Nanobody variants against a Streptomyces antibiotic biosynthesis monooxygenase

Target, the Streptomyces antibiotic biosynthesis monooxygenase: MTPNQDTTLSAVAFARARRGRAAELGDLLVRLAERSRTEEGCLECRVHRDLADPDLFVCYERWASEEAVARHLAQPHVKQFMDRRMEYLQRDLDVHRLGPAGPATEPEAPGAPARPAPPPARSQT

Starting nanobody binder, numbered sequentially along its chain: EVQLQESGGGLVQAGGSLRLSCAASGRTSSIYFMGWFRQAPGKEREFVAEINWETGSTYYADSVKGRFTISRDNAKNTVYLQMNSLKPEDTAVYYCAAVELELFVIRYWGQGTQVTVSS

Predicted complex (target, then binder):
């Protein structure tokens, strides 16, 4: 399968907990990611803890399409988190939307495996 | 996209009051929150207050709680920040912000309005 890089959407979010709220924030973010991974079109949803700063979490998401992200953001559990986020955060989420930096990289990796077969027709929503 | 226009900044004596306004225009149907941030010279932009666009629920930074009130007028697509008991420490550029939940979390900023509190 060849990913369609023009339709794939990614974001990274930095979430900094209020003092004393890191355990609660971490639990909320992990559960949010667990729910997100079950949604159609979620390609990746991961929560990381900064190794030097116990109050900092970094969340990475990758979705198959704009429609998938729109459905995700409309979910009640996402809105519930957003409505209460400032109870747990020292400052608002720092979100960076990501796209490919250029066309898919092909040739520079010597020994790259034989390229995948052409993808099936796109069908994800 | 959303355009934000702040107004109401100015010079005010300590202990005084000032009301900021922020009008939203453009594609406003996806706005989830509106709010205010501020930035004093040499400091990071900091959160001040936020209102949920649909429900009217509010949240405030500890440094302004009890002194500032955020409110909205749905008919005018406008959010207000009533700032009472102003202190010199409140001197900053105040930025209106709007948050959409559409392509992840999208935040829009106004151009900022200066608030100066003199002793």
């Amino acid at each position: 399968m060849t990913p369609n890089q023009d339709t794939t959407l990614s974001a990274v979010a930095f979430a900094r907990a209020r003092r004393g709220r890191a355990a609660e924030l971490g639990d909320l973010l992990v559960r949010l990611a667990e729910r997100s991974r079950t949604e159609e079109g979620c390609l990746e949803c991961r929560v990381h803890r900064d190794l030097a700063d116990p109050d900092l979490f970094v969340c990475y998401e990758r979705w198959a399409s704009e429609e998938a992200v729109a459905r995700h953001l409309a979910q009640p559990h996402v809105k519930q988190f957003m409505d209460r986020r400032m109870e747990y955060l020292q400052r608002d989420l720092d979100v960076h939307r990501l796209g490919p930096a250029g066309p898919a990289t092909e040739p520079e990796a010597p020994g790259a495996p034989a390229r995948p077969a052409p993808p099936p027709a796109r069908s994800q929503t | 996209e959303v355009q934000l226009q702040e107004s109401g900044g100015g010079l005010v004596q300590a202990g005084g009051s000032l009301r900021l306004s922020c009008a939203a225009s453009g594609r406003t149907s996806s706005i989830y929150f509106m709010g205010w941030f501020r930035q004093a010279p040499g400091k990071e932009r900091e959160f001040v207050a936020e209102i949920n666009w649909e429900t009217g629920s509010t949240y405030y930074a500890d440094s302004v709680k009890g002194r500032f009130t955020i409110s909205r007028d749905n008919a005018k697509n406008t959010v207000y920040l009533q700032m009472n008991s102003l202190k010199p420490e409140d001197t900053a550029v105040y930025y209106c912000a709007a948050v959409e939940l559409e392509l992840f979390v999208i935040r829009y900023w106004g151009q900022g309005t200066q608030v100066t509190v003199s002793s």

All structures and binding outcomes here were predicted from modeled complexes, not measured.

Leu101Asn/Val105Ser was predicted to make the binder less potent than the starting design, which stayed the baseline. In the binder's CDR3, Leu101 had rested against the target's Leu73 and Met82, and Val105 against Met82 and Val95. The variant could not be placed reliably on the target. Polar side chains probably suited this greasy patch poorly, though neither swap could be blamed individually.

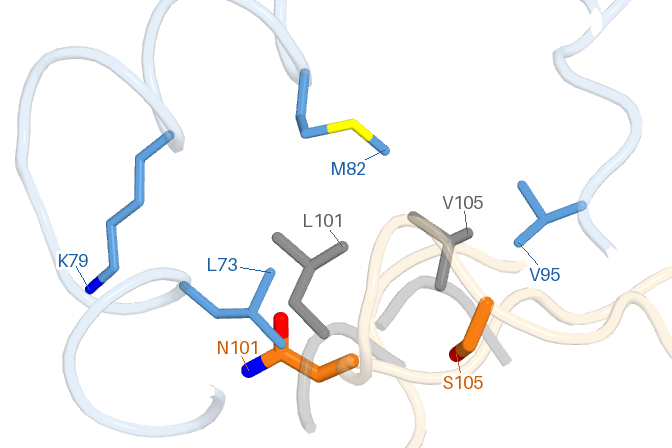
Leu101Asn/Val105Ser near target Leu73, Lys79, Met82 and Val95, with old side chains in gray, new ones in orange and target residues in blue. Each close-up shows one of several predicted models, with close polar atoms joined by dashes; a bond that most other predictions lack is treated as absent in the text.

Leu101Arg likely disfavored complex formation by a wide margin and was dropped. Leucine's contacts with target Leu73 and Met82 gave way to an uncertain binding position. Arginine is long and charged, so it may have been hard to accommodate against these nonpolar residues, with the target's positive Lys79 also nearby.

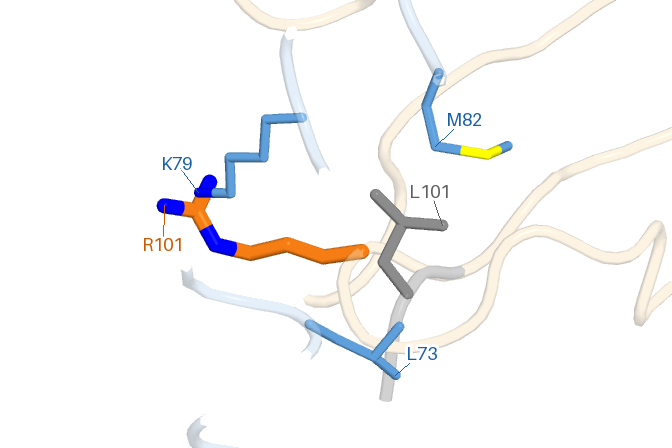
Leu101Arg laid onto the earlier design's pose, beside target Leu73, Lys79 and Met82.

The predicted consequence of Asn52Ser was weakened binding, and the baseline stood. Asn52, in CDR2, had formed a hydrogen bond with the target's helical Asp83, whereas the serine variant yielded no dependable complex. Serine can also donate a hydrogen bond, but its shorter side chain may not have reached the carboxylate.

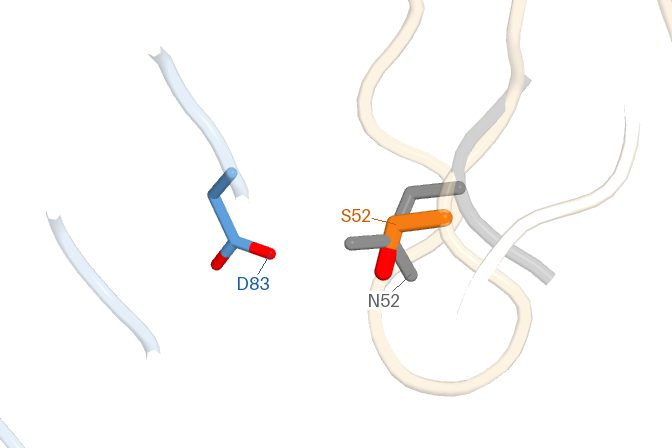
Asn52Ser beside target Asp83.

In this binder, Phe33Leu boosted predicted binding and became the new baseline. The CDR1 phenylalanine had lain against target Met82, Asp83 and Arg85, while leucine touched only Met82. A smaller aliphatic group may have kept the useful hydrophobic contact without pressing a ring against charged neighbors.

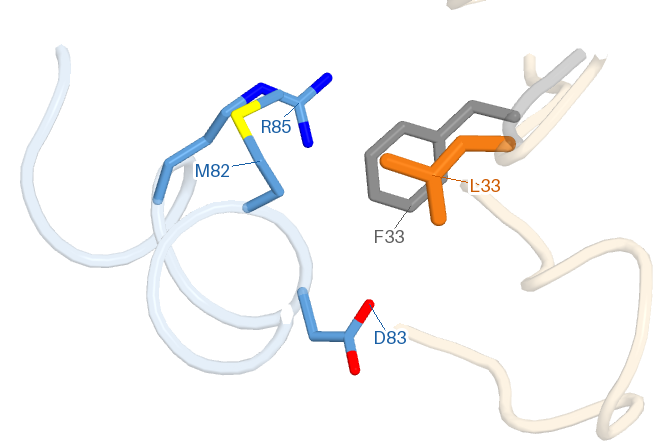
Phe33Leu with target Met82, Asp83 and Arg85.

The Tyr32Asn/Tyr59His variant's engagement with the target likely faded, so neither swap was kept. Tyr32 in CDR1 had touched target Lys79 and Asp83 and hydrogen bonded to the latter, but asparagine held no lasting contact. In CDR2, Tyr59 had covered target Met86 and Glu87; histidine instead met Asp83 and Arg84, with a hydrogen bond to the Asp83 backbone. That new bond apparently did not offset the losses, whose separate costs were unknown.

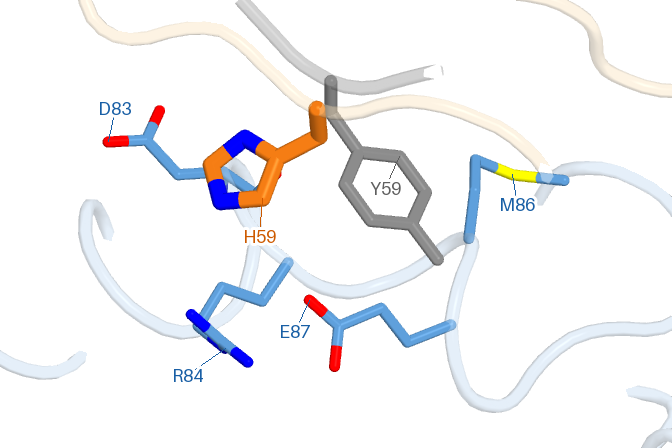
Tyr59His with target Asp83, Arg84, Met86 and Glu87.

Leu103Val appeared in the models to render the binder less potent than the baseline, and it was set aside. Both the old and new side chains at this CDR3 position leaned on the target's helical Glu66, so the contacts did not explain the decline.

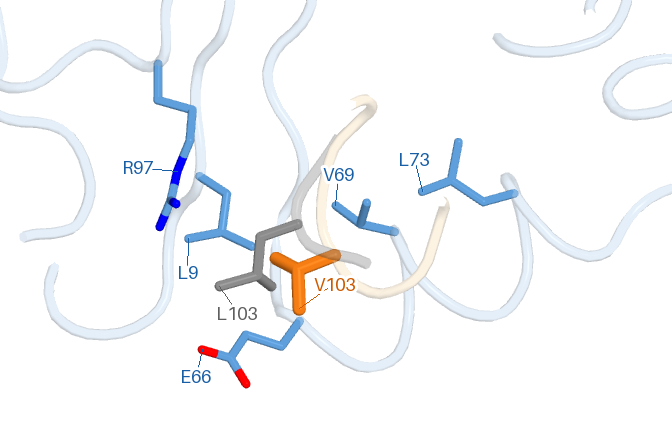
Leu103Val among target Leu9, Glu66, Val69, Leu73 and Arg97.

Tyr59Leu likely favored complex formation and joined Phe33Leu in the baseline. Leucine lay against target Met86 and Glu87 just as tyrosine had, so the gain was not evident from the contacts. A compact nonpolar side chain may simply have fitted the methionine better. The earlier histidine had left Met86, consistent with this reading, though it came with another swap.

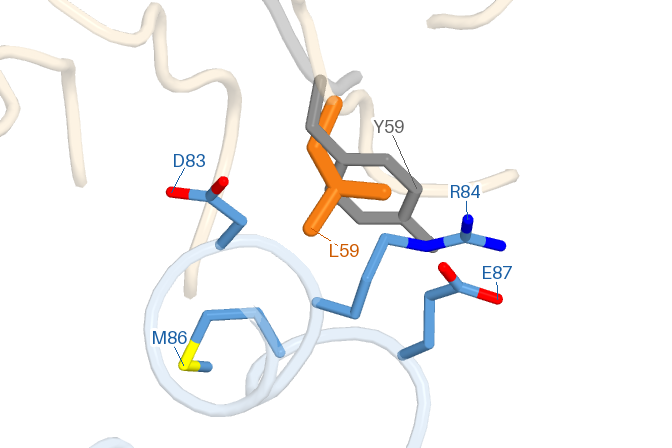
Tyr59Leu with target Asp83, Arg84, Met86 and Glu87.

Leu103Val, repeated on the updated baseline, had the predicted consequence of roughly preserved binding and was not adopted. Leucine here touched target Leu9 and Glu66, and valine kept only Glu66. Meanwhile the binder's Val105 shifted from target Met82 to Leu73. The cost of shortening residue 103 seemed to depend on the rest of the binder, but valine offered no advantage in either setting.

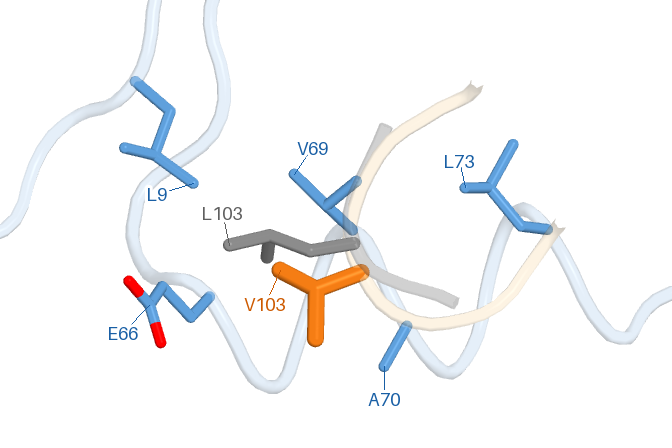
Leu103Val among target Leu9, Glu66, Val69, Ala70 and Leu73.

Leu33Val sharply reduced this binder's predicted binding, so leucine stayed. Valine lost the contact with target Met82 and only grazed Arg85, and the binder's framework Phe37 also came away from target Asp92. Together with the phenylalanine result, this suggested a narrow size preference: enough length to reach Met82, without the bulk of a ring.

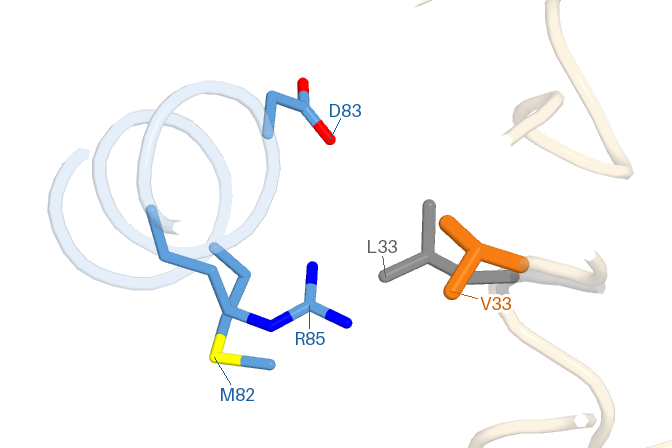
Leu33Val with target Met82, Asp83 and Arg85.

The Glu50Asp variant's engagement with the target likely fell steeply, and it was discarded. Glu50 in CDR2 had made a salt bridge with target Arg85, while the aspartate variant had no credible placement. The charge was unchanged and the side chain only one methylene shorter, which suggested that the pairing depended on reach.

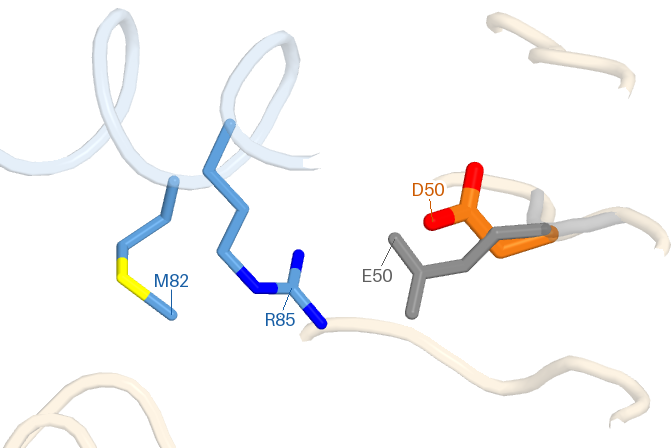
Glu50Asp laid onto the earlier design's pose, near target Met82 and Arg85.

Asn52Gly/Tyr108Trp was expected to leave the binder far less potent than the baseline and was not carried forward. Asn52 had supplied its hydrogen bond to target Asp83, whereas Tyr108 in CDR3 had no persistent target contact. The variant's position on the target was unresolved. Removing the asparagine side chain was a plausible cause, given the serine result, but the tryptophan could also have contributed.

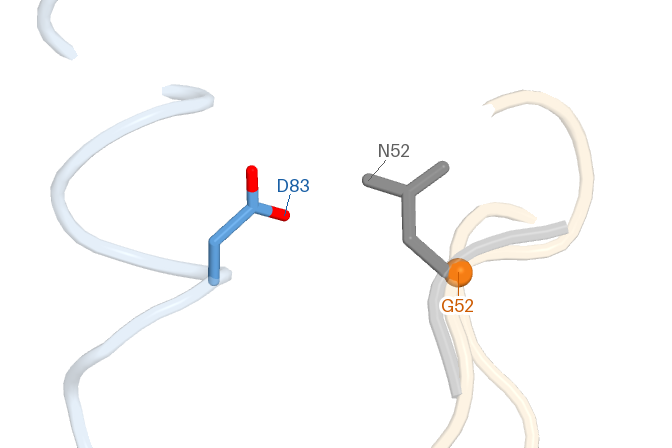
Asn52Gly laid onto the earlier design's pose, beside target Asp83.

Leu101Val/Arg107Leu likely disfavored complex formation strongly, leaving the baseline unchanged. Leu101 had touched target Met82. Arg107, also in CDR3, had lain against the target's loop residue Asp92, forming a salt bridge with it and a hydrogen bond to the Leu93 backbone, although it also sat near the like-charged Arg85. No trustworthy complex emerged for the variant. Shortening residue 101, removing the charge at 107, or both could have been responsible.

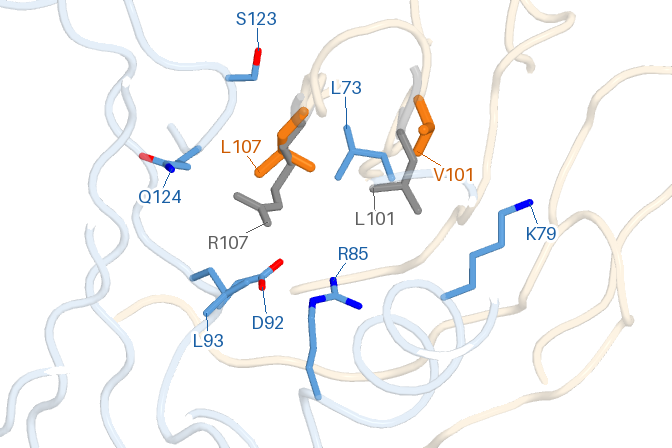
Leu101Val/Arg107Leu laid onto the earlier design's pose, with target residues including Leu73, Lys79, Arg85, Asp92 and Leu93.

For Leu101Ile, the computed consequence was weakened binding, and leucine was retained. Isoleucine touched target Lys79 in place of Met82. The two side chains have the same size and similar hydrophobicity, so branching closer to the backbone probably steered isoleucine away from the methionine.

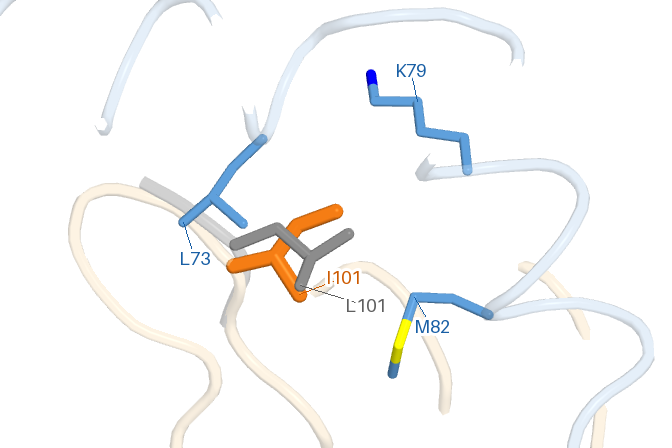
Leu101Ile with target Leu73, Lys79 and Met82.

In this binder, Phe104Gly/Arg107Lys boosted modeled binding, and both swaps entered the baseline. Phe104 in CDR3 had sat against target Leu9, Ala11 and Arg97, while glycine merely brushed Val69, Leu73 and Arg97. Lys107 stayed against target Asp92 but lacked arginine's salt bridge, its hydrogen bond to Leu93 and its close approach to Arg85. Elsewhere, the binder's Ile106 gained contact with target Arg97, and Val105 lost Met82. The lost contacts made the gain hard to explain. Glycine may have let the loop resettle, or lysine may have eased charge repulsion, but neither was tested alone.

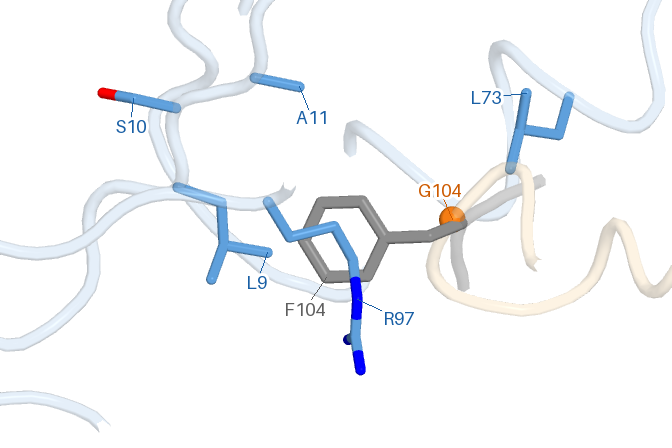
Phe104Gly with target Leu9, Ser10, Ala11, Leu73 and Arg97.

The Ile106Met variant's engagement with the target likely remained about steady, and the baseline kept isoleucine. That CDR3 residue had rested on Arg97 in a target strand, whereas methionine found no consistent partner. The contact therefore seemed to contribute little.

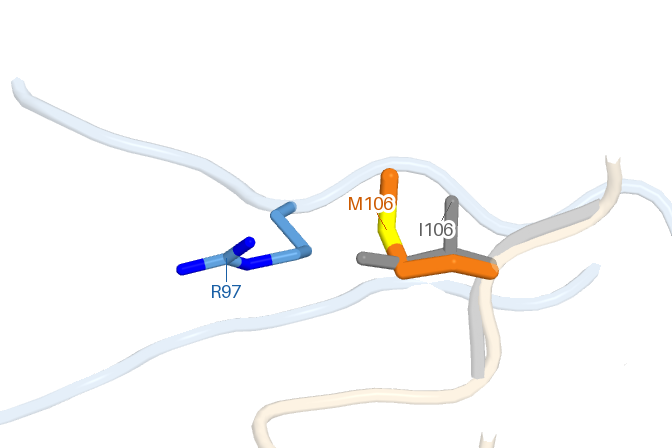
Ile106Met beside target Arg97.

Leu101Phe was predicted to render the binder much less potent than the baseline and was dropped. Leucine had been in contact with target Met82, and the phenylalanine variant could not be positioned with any certainty. The ring was nonpolar but perhaps too bulky. Along with the other swaps here, this suggested that shape mattered as well as hydrophobicity.

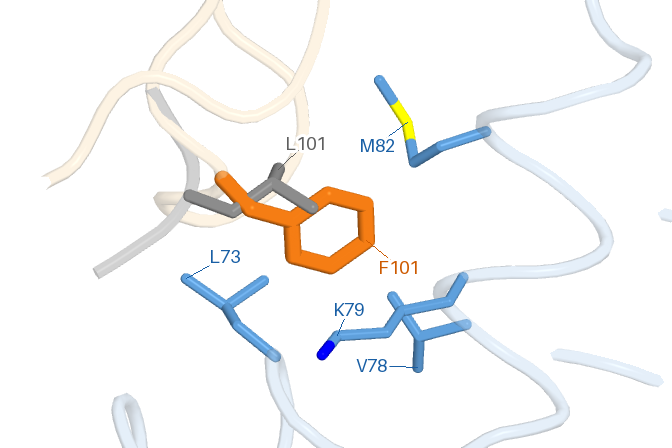
Leu101Phe laid onto the earlier design's pose, among target Leu73, Val78, Lys79 and Met82.

The best design overall carried Phe33Leu/Tyr59Leu/Phe104Gly/Arg107Lys. It was predicted to bind far better than the starting nanobody, and its interface was modeled with confidence.

Final binder: EVQLQESGGGLVQAGGSLRLSCAASGRTSSIYLMGWFRQAPGKEREFVAEINWETGSTLYADSVKGRFTISRDNAKNTVYLQMNSLKPEDTAVYYCAAVELELGVIKYWGQGTQVTVSS

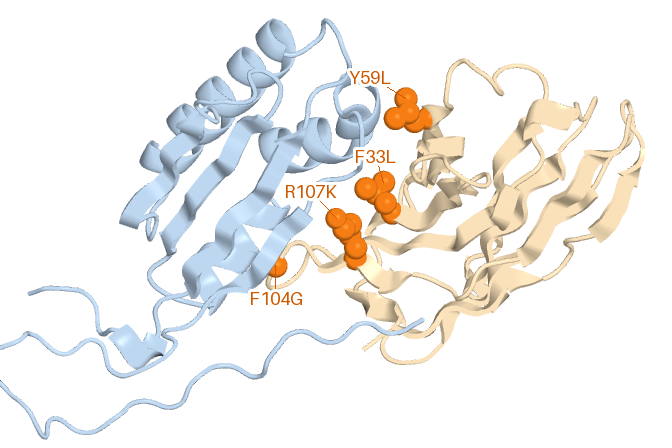
The whole final complex, with the target in pale blue, the binder in pale orange and side chains that differ from the start as orange spheres.

Overall, the predictions favored a binder that met the target's helical stretch from Lys79 to Glu87 with well-fitted leucines and polar groups of the right length. They preferred leucine at binder positions 33 and 101 against target Met82, and at 59 against Met86. They also favored keeping binder Glu50 for the salt bridge to Arg85 and Asn52 for the hydrogen bond to Asp83, probably along with Tyr32. The binder's framework added Phe37 and Phe47 against target Met86 and Glu44 paired with Arg91, though these were never varied.

In the binder's CDR3, the models favored Gly104 and Lys107 as a pair, with the lysine beside target Asp92, gave no reason to replace Leu103, and tolerated methionine at 106. They argued against shortening binder residues 50 or 52, against valine or a return to phenylalanine at 33, and against charged, aromatic or beta-branched replacements at 101.